# Designing a minibinder for SecB

The target is preprotein translocase subunit SecB from Bacteroidales.

Target sequence: MKQIPFRIVGLQVESFVLNDNQLREKKAVAVNTSYEFGVNATNHLVMVRIVYKYFQDEAELLQLALVSTFDVKQEDFDEMLIDNKFTLDPFLSQYLSTINVGAARGEIHARCEVAKSKLAEFILPPINLVEALPNPIEIEV

Starting binder: NEEEERLLEETEVAKVNVNYLLERVKGEEAYGGREYIQAKMLSPEAVELSEEEKLELKRIFVKAILSQ

Computed backbone of the complex, before any changes:
């Protein structure tokens, strides 16, 4: 297993929305996650933005958009950039996303607790990122 | 601003969408009979972004870079 040195250099809540007055307590809560990746080759940055949406049927109950920024050691960054294509192998994309998910779990829970929302009872579980992000993420540069 | 424009040109993006269902599940004796929240993943899906969507996402990431 290759280890790629990186540092987390930013963690930013872009937005948080809570609409828990539409919560139906007897129904399942669905979660949609979207994974957005960015790279900046000049600064050797990999950025992961995950949008977490809690909903029931058509009612959106909660949304968090969380951006995490990672500084990757230049030598390892350059190995991922070949012929104007940057490739995040699945292990790296999963690992960086796991860091974002962990921060989001705490952020969502804390904000729901402060708001005294019953959504605090819906703890974001571990997400199976091997299943969620099984393929390399390829970004044309 | 020149730095911002440069970062927008240098920043590239991609998106994947994943859906989960969180359910309250009746407890099993092996876990003490407590209710718990179970996640069930629904199919992941790569998302094609329009040029407008790419630009918006690039702006979000550039803002994050400049916040360093």

Nothing here comes from binding measurements: every structure and outcome is a prediction.

## A binder loop and the second helix

Does A30G reduce the binder's predicted affinity? No, it leaves it about as is. Neither alanine nor glycine makes lasting contact with the target from this loop, so the lost methyl group probably matters little. The starting binder remains the parent sequence.

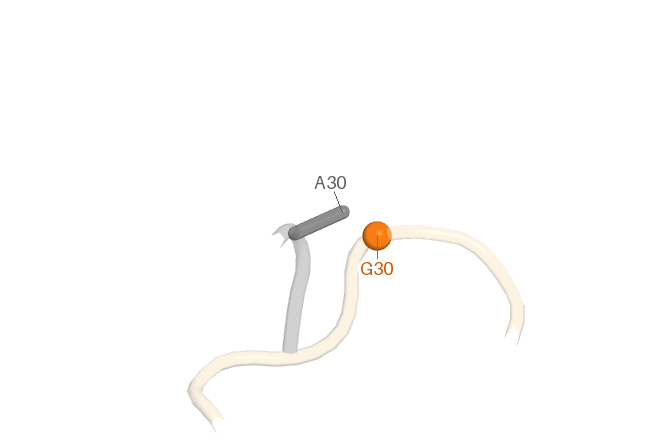
A30G, with no target residue near enough to draw; close-ups show old side chains in gray, new ones in orange and target residues in blue. Here and below, any dashes link polar atoms that lie close in one sampled model; some don't hold up in repeat predictions, and the text doesn't count them.

Would M41R, L57M and A64E together hurt the binder's grip? Yes, predicted binding weakens. In the parent, M41 rests on target E131 and A132, L57 lies against E36, and A64 grazes Q12, V67 and T69. The mutant cannot be placed reliably, and no single substitution can be blamed.

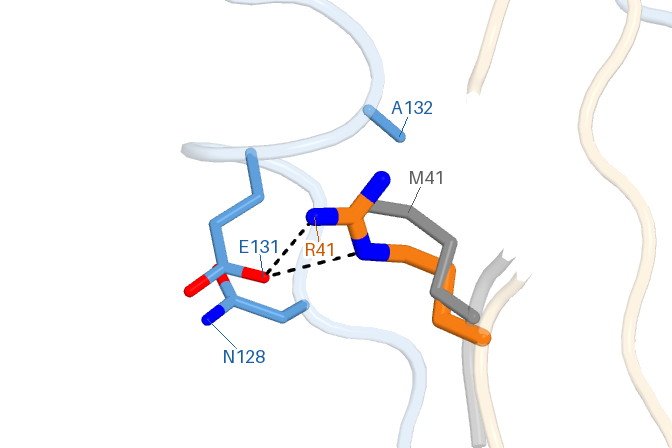
M41R with target N128, E131 and A132.

Would the binder bind better or worse after L57N? Much worse, by prediction. Leucine in the second helix leans on target E36, whereas the mutant has no dependable bound structure. Asparagine is shorter, polar and less suited to helices, so both packing and folding may suffer.

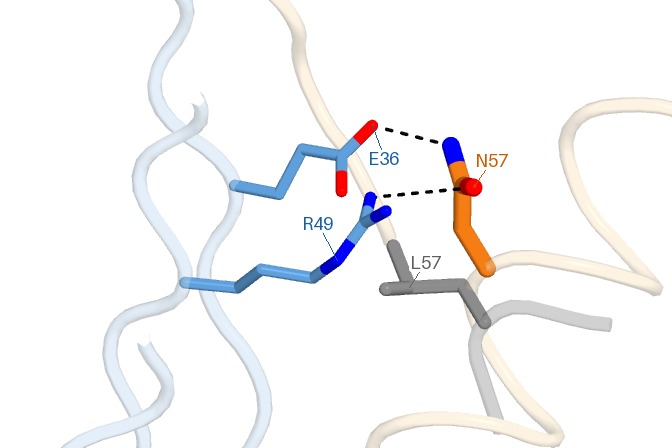
L57N with target E36 and R49.

Does F61V lower predicted affinity? Yes, sharply. The phenyl ring spreads over the target's sheet at E36, F37, G38, M47, R49 and V67. The mutant's placement is uncertain, but valine is probably too small to cover that patch.

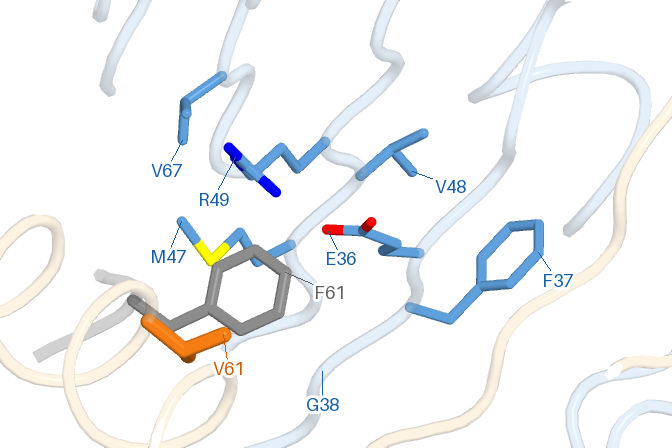
F61V with target E36, F37, G38, M47, V48, R49 and V67.

## The first strand

Would V16T loosen the binder's hold? Yes, modelled binding weakens. V16 pairs its backbone with target Y35 and packs against L133; the mutant yields no trustworthy complex. Threonine has nearly valine's shape, which suggests that its hydroxyl is unwelcome in this nonpolar spot.

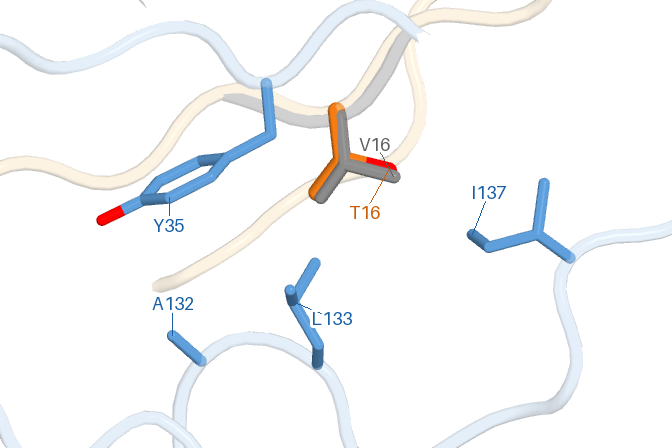
V16T with target Y35, A132, L133 and I137.

Is binding better or worse after T11N? Worse, according to the prediction. T11 hydrogen-bonds to target N40, while the mutant's position is unresolved. Asparagine can also form hydrogen bonds, but may lack the right geometry or threonine's preference for strands.

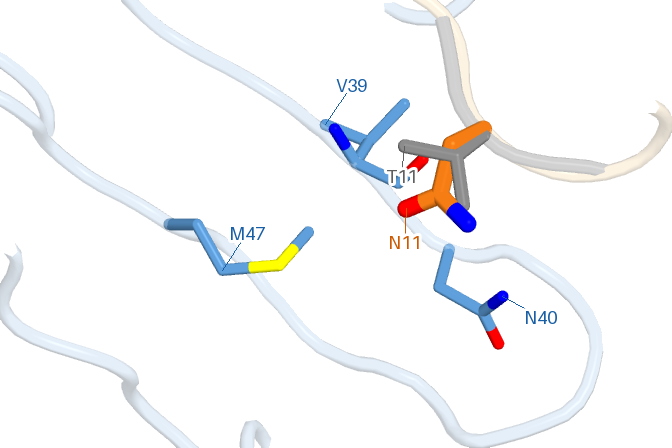
T11N with target V39, N40 and M47.

Does V18S reduce computed affinity? Yes, it does. V18 bonds through its backbone to target T33 and nestles against Y35 and A132. No reliable complex emerges with serine, which plausibly offers too little nonpolar surface. None of these mutants replaces the parent.

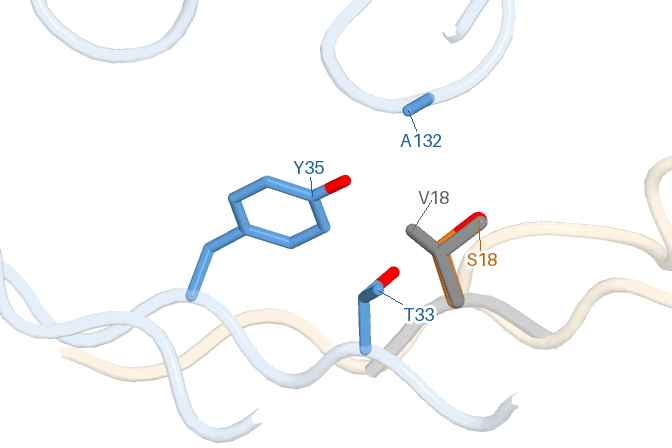
V18S with target T33, Y35 and A132.

## The second strand and the edges of the interface

Would P44R hurt the binder's grip? No, it is predicted to improve it greatly. Proline touches target A132; arginine keeps that contact, reaches P134 and hydrogen-bonds to the E131 backbone. Its length and flexibility may explain the gain, and removing a proline may ease the strand.

Elsewhere, binder I37 gains target P125 and binder S67 bonds to Q12, while binder E12 and Y20 stop packing on target I139 and V31, respectively. This mutant becomes the parent sequence.

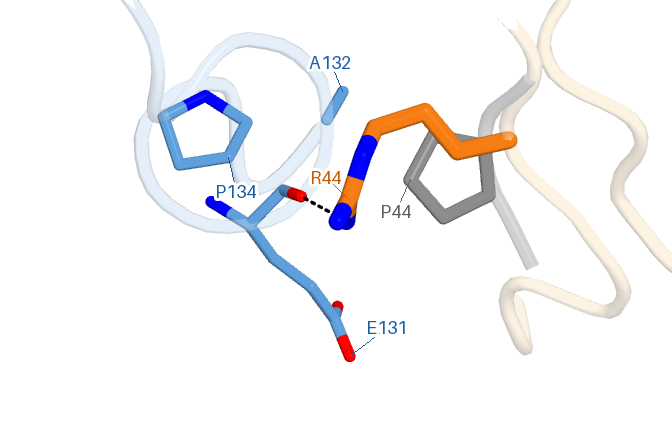
P44R with target E131, A132 and P134.

Would the binder fare better or worse with I37K? Far worse, in the model. Isoleucine packs on target F122 and P125. Lysine keeps F122 and bonds to the E121 backbone, but loses P125. Binder R24 also loses its salt bridge to E121, and binder L21 leaves A28. The new hydrogen bond seems a poor trade.

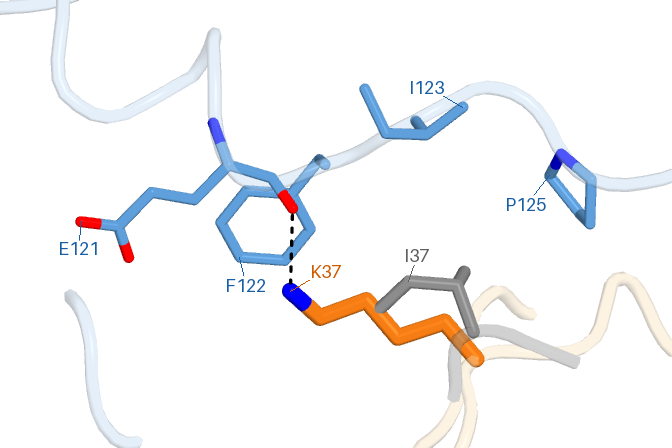
I37K with target E121, F122, I123 and P125.

Does R24A cut predicted affinity? Yes, severely. Arginine, on the first strand, forms a salt bridge with target E121, whereas alanine holds no lasting contact. Binder L21 again slips off A28, suggesting that the charge pair anchors this end of the strand.

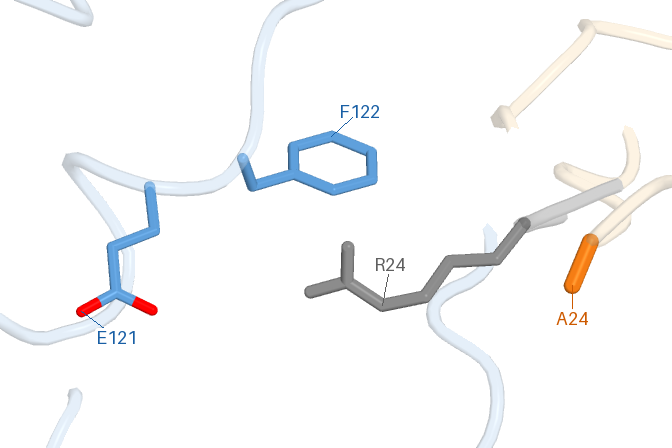
R24A with target E121 and F122.

Would R44Y weaken the binder's hold? Yes, expected binding falls steeply. Tyrosine still packs on target A132 and P134 but lacks arginine's bond to the E131 backbone. A new bond from binder R24 to the target E25 backbone does not compensate. A flexible, positive side chain may suit the area beside acidic E131 better than a rigid ring.

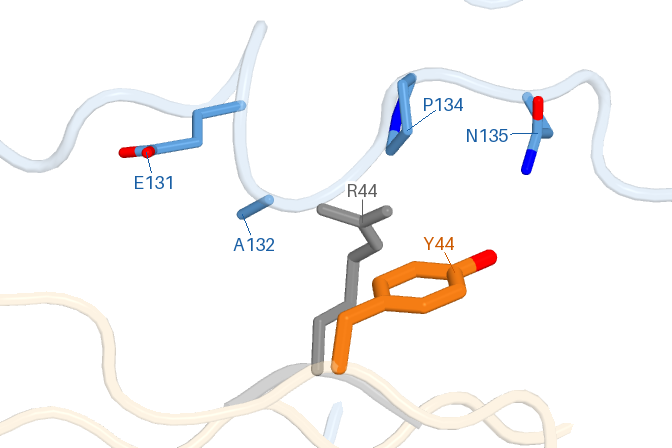
R44Y with target E131, A132, P134 and N135.

Is the binder better or worse off after E10Y? Worse, the prediction suggests. Glutamate, in the first helix, packs against and hydrogen-bonds to target T42. Tyrosine instead packs on A41 and pairs backbones with it, while binder L7 gains a bond to N40. These contacts do not clearly explain the decline, though the T42 interaction may be worth more.

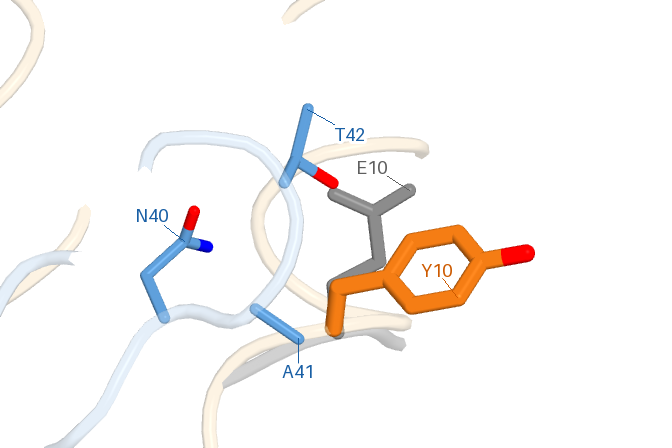
E10Y with target N40, A41 and T42.

Does M41Q reduce modelled affinity? No, it raises it. Methionine in this parent only packs on target E131. Glutamine packs on E131 and A132 and hydrogen-bonds to both backbones, so its amide probably satisfies polar groups that methionine cannot. Binder Y20 also gains a bond to target Y35. The parent sequence now carries P44R and M41Q.

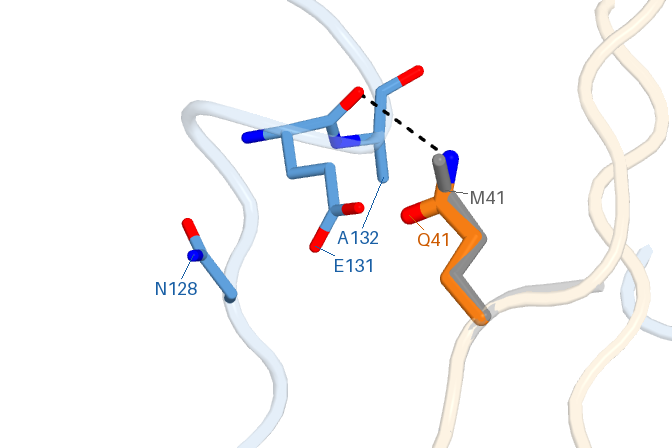
M41Q with target N128, E131 and A132.

## The target's sheet and its margins

Would F61V hurt the grip of this new parent? Yes, predicted binding drops a long way. Of the ring's broad footprint, valine retains only target M47. Binder I60 also loses target E14, and binder I65 loses M47, suggesting that phenylalanine helps seat the whole helix.

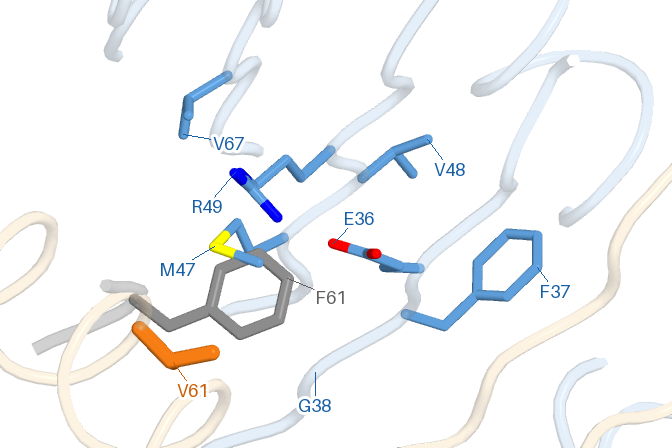
F61V with target E36, F37, G38, M47, V48, R49 and V67.

Would binding be better or worse after R24E? Much worse, as computed. Arginine here pairs with target E121, packs on F122 and bonds to the E25 backbone. Glutamate keeps none of this and may be repelled by the acidic neighbours. Binder L21 loses target A28 and A30, and binder A39 loses P125. As with alanine, removing arginine appears to loosen the surrounding interface.

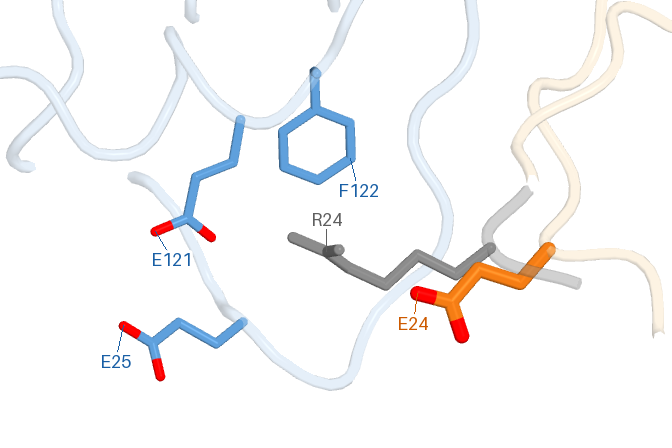
R24E with target E25, E121 and F122.

Do V16Y, S67L and Q68M together reduce predicted affinity? Yes, by a wide margin. Y16 keeps the backbone pairing with target Y35 but trades L133 for F37 and I137. L67 cannot make serine's hydrogen bond to target Q12, while M68 packs on V9 and T69, which glutamine only brushes. Binder Y20 loses its contacts with target T33 and Y35. Crowding by the new tyrosine is plausible, but its effect is not isolated.

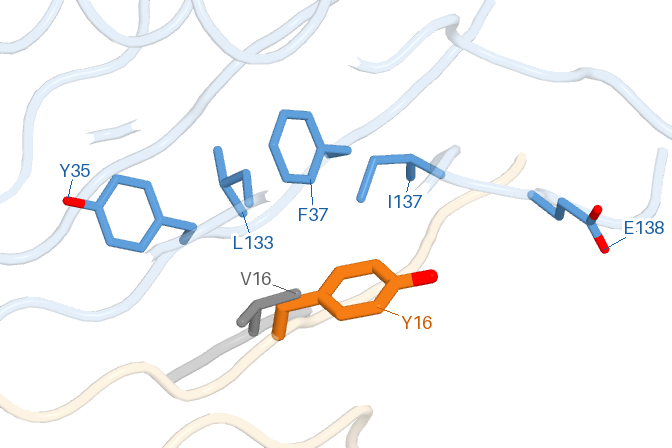
V16Y with target Y35, F37, L133, I137 and E138.

Would A30G, A46E and Q68L together hurt the binder's grip? No, they are predicted to improve it. Position 30 stays clear of the target. E46 hydrogen-bonds to target N135, where alanine makes no lasting contact, and L68 settles on V9 and T69, which glutamine merely skims. Binder A64 gains a backbone bond to target Q12.

Binder I60 loses target E14, and R44 loses its bond to E131, so that bond may not be arginine's whole contribution. A30G alone changed little earlier, making A46E and Q68L the likelier contributors, though their shares are unknown. All three are kept.

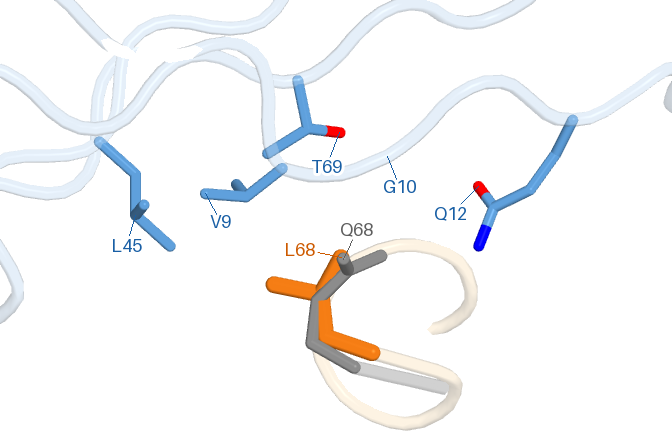
Q68L with target V9, G10, Q12, L45 and T69.

## What this target wants from a binder

The best design carries A30G, M41Q, P44R, A46E and Q68L. Its interface is modelled with confidence, and it is predicted to bind far better than the starting binder.

Final binder: NEEEERLLEETEVAKVNVNYLLERVKGEEGYGGREYIQAKQLSREEVELSEEEKLELKRIFVKAILSL

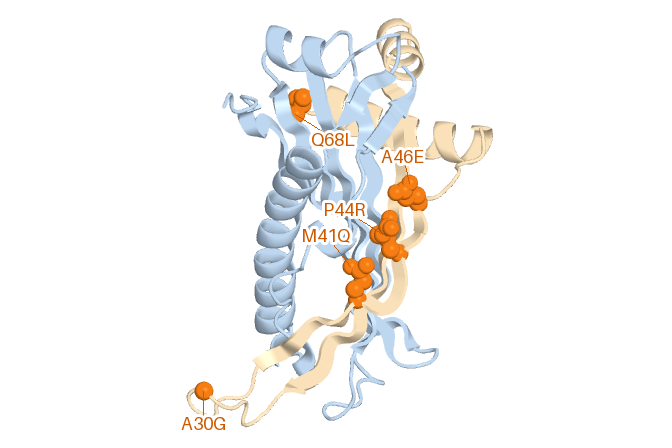
The final complex, with the target pale blue, the binder pale orange and side chains that differ from the start as orange spheres.

The predictions favor a binder strand, from about E12 to L22, that pairs backbones with the target's V29 to V39 stretch. Along it they prefer small nonpolar valines at 16 and 18, with T11 and E10 bonding to target N40 and T42 at one end, and positively charged R24 meeting target E121 at the other.

On the second helix, they favor aromatic F61 across the target's sheet, supported by nonpolar L57. On the second strand, they favor nonpolar I37 against target F122 and P125, an amide at 41 for the backbone of target E131 and A132, and arginine at 44. Glutamate at 46 and leucine at 68 look useful, but are tested only in combination.

The predictions argue against shrinking F61, putting polar residues at 16, 18, 37 or 57, removing or reversing the charge at 24, and placing asparagine at 11 or tyrosine at 10 or 44. New hydrogen bonds appear most useful when the existing packing and salt bridges survive.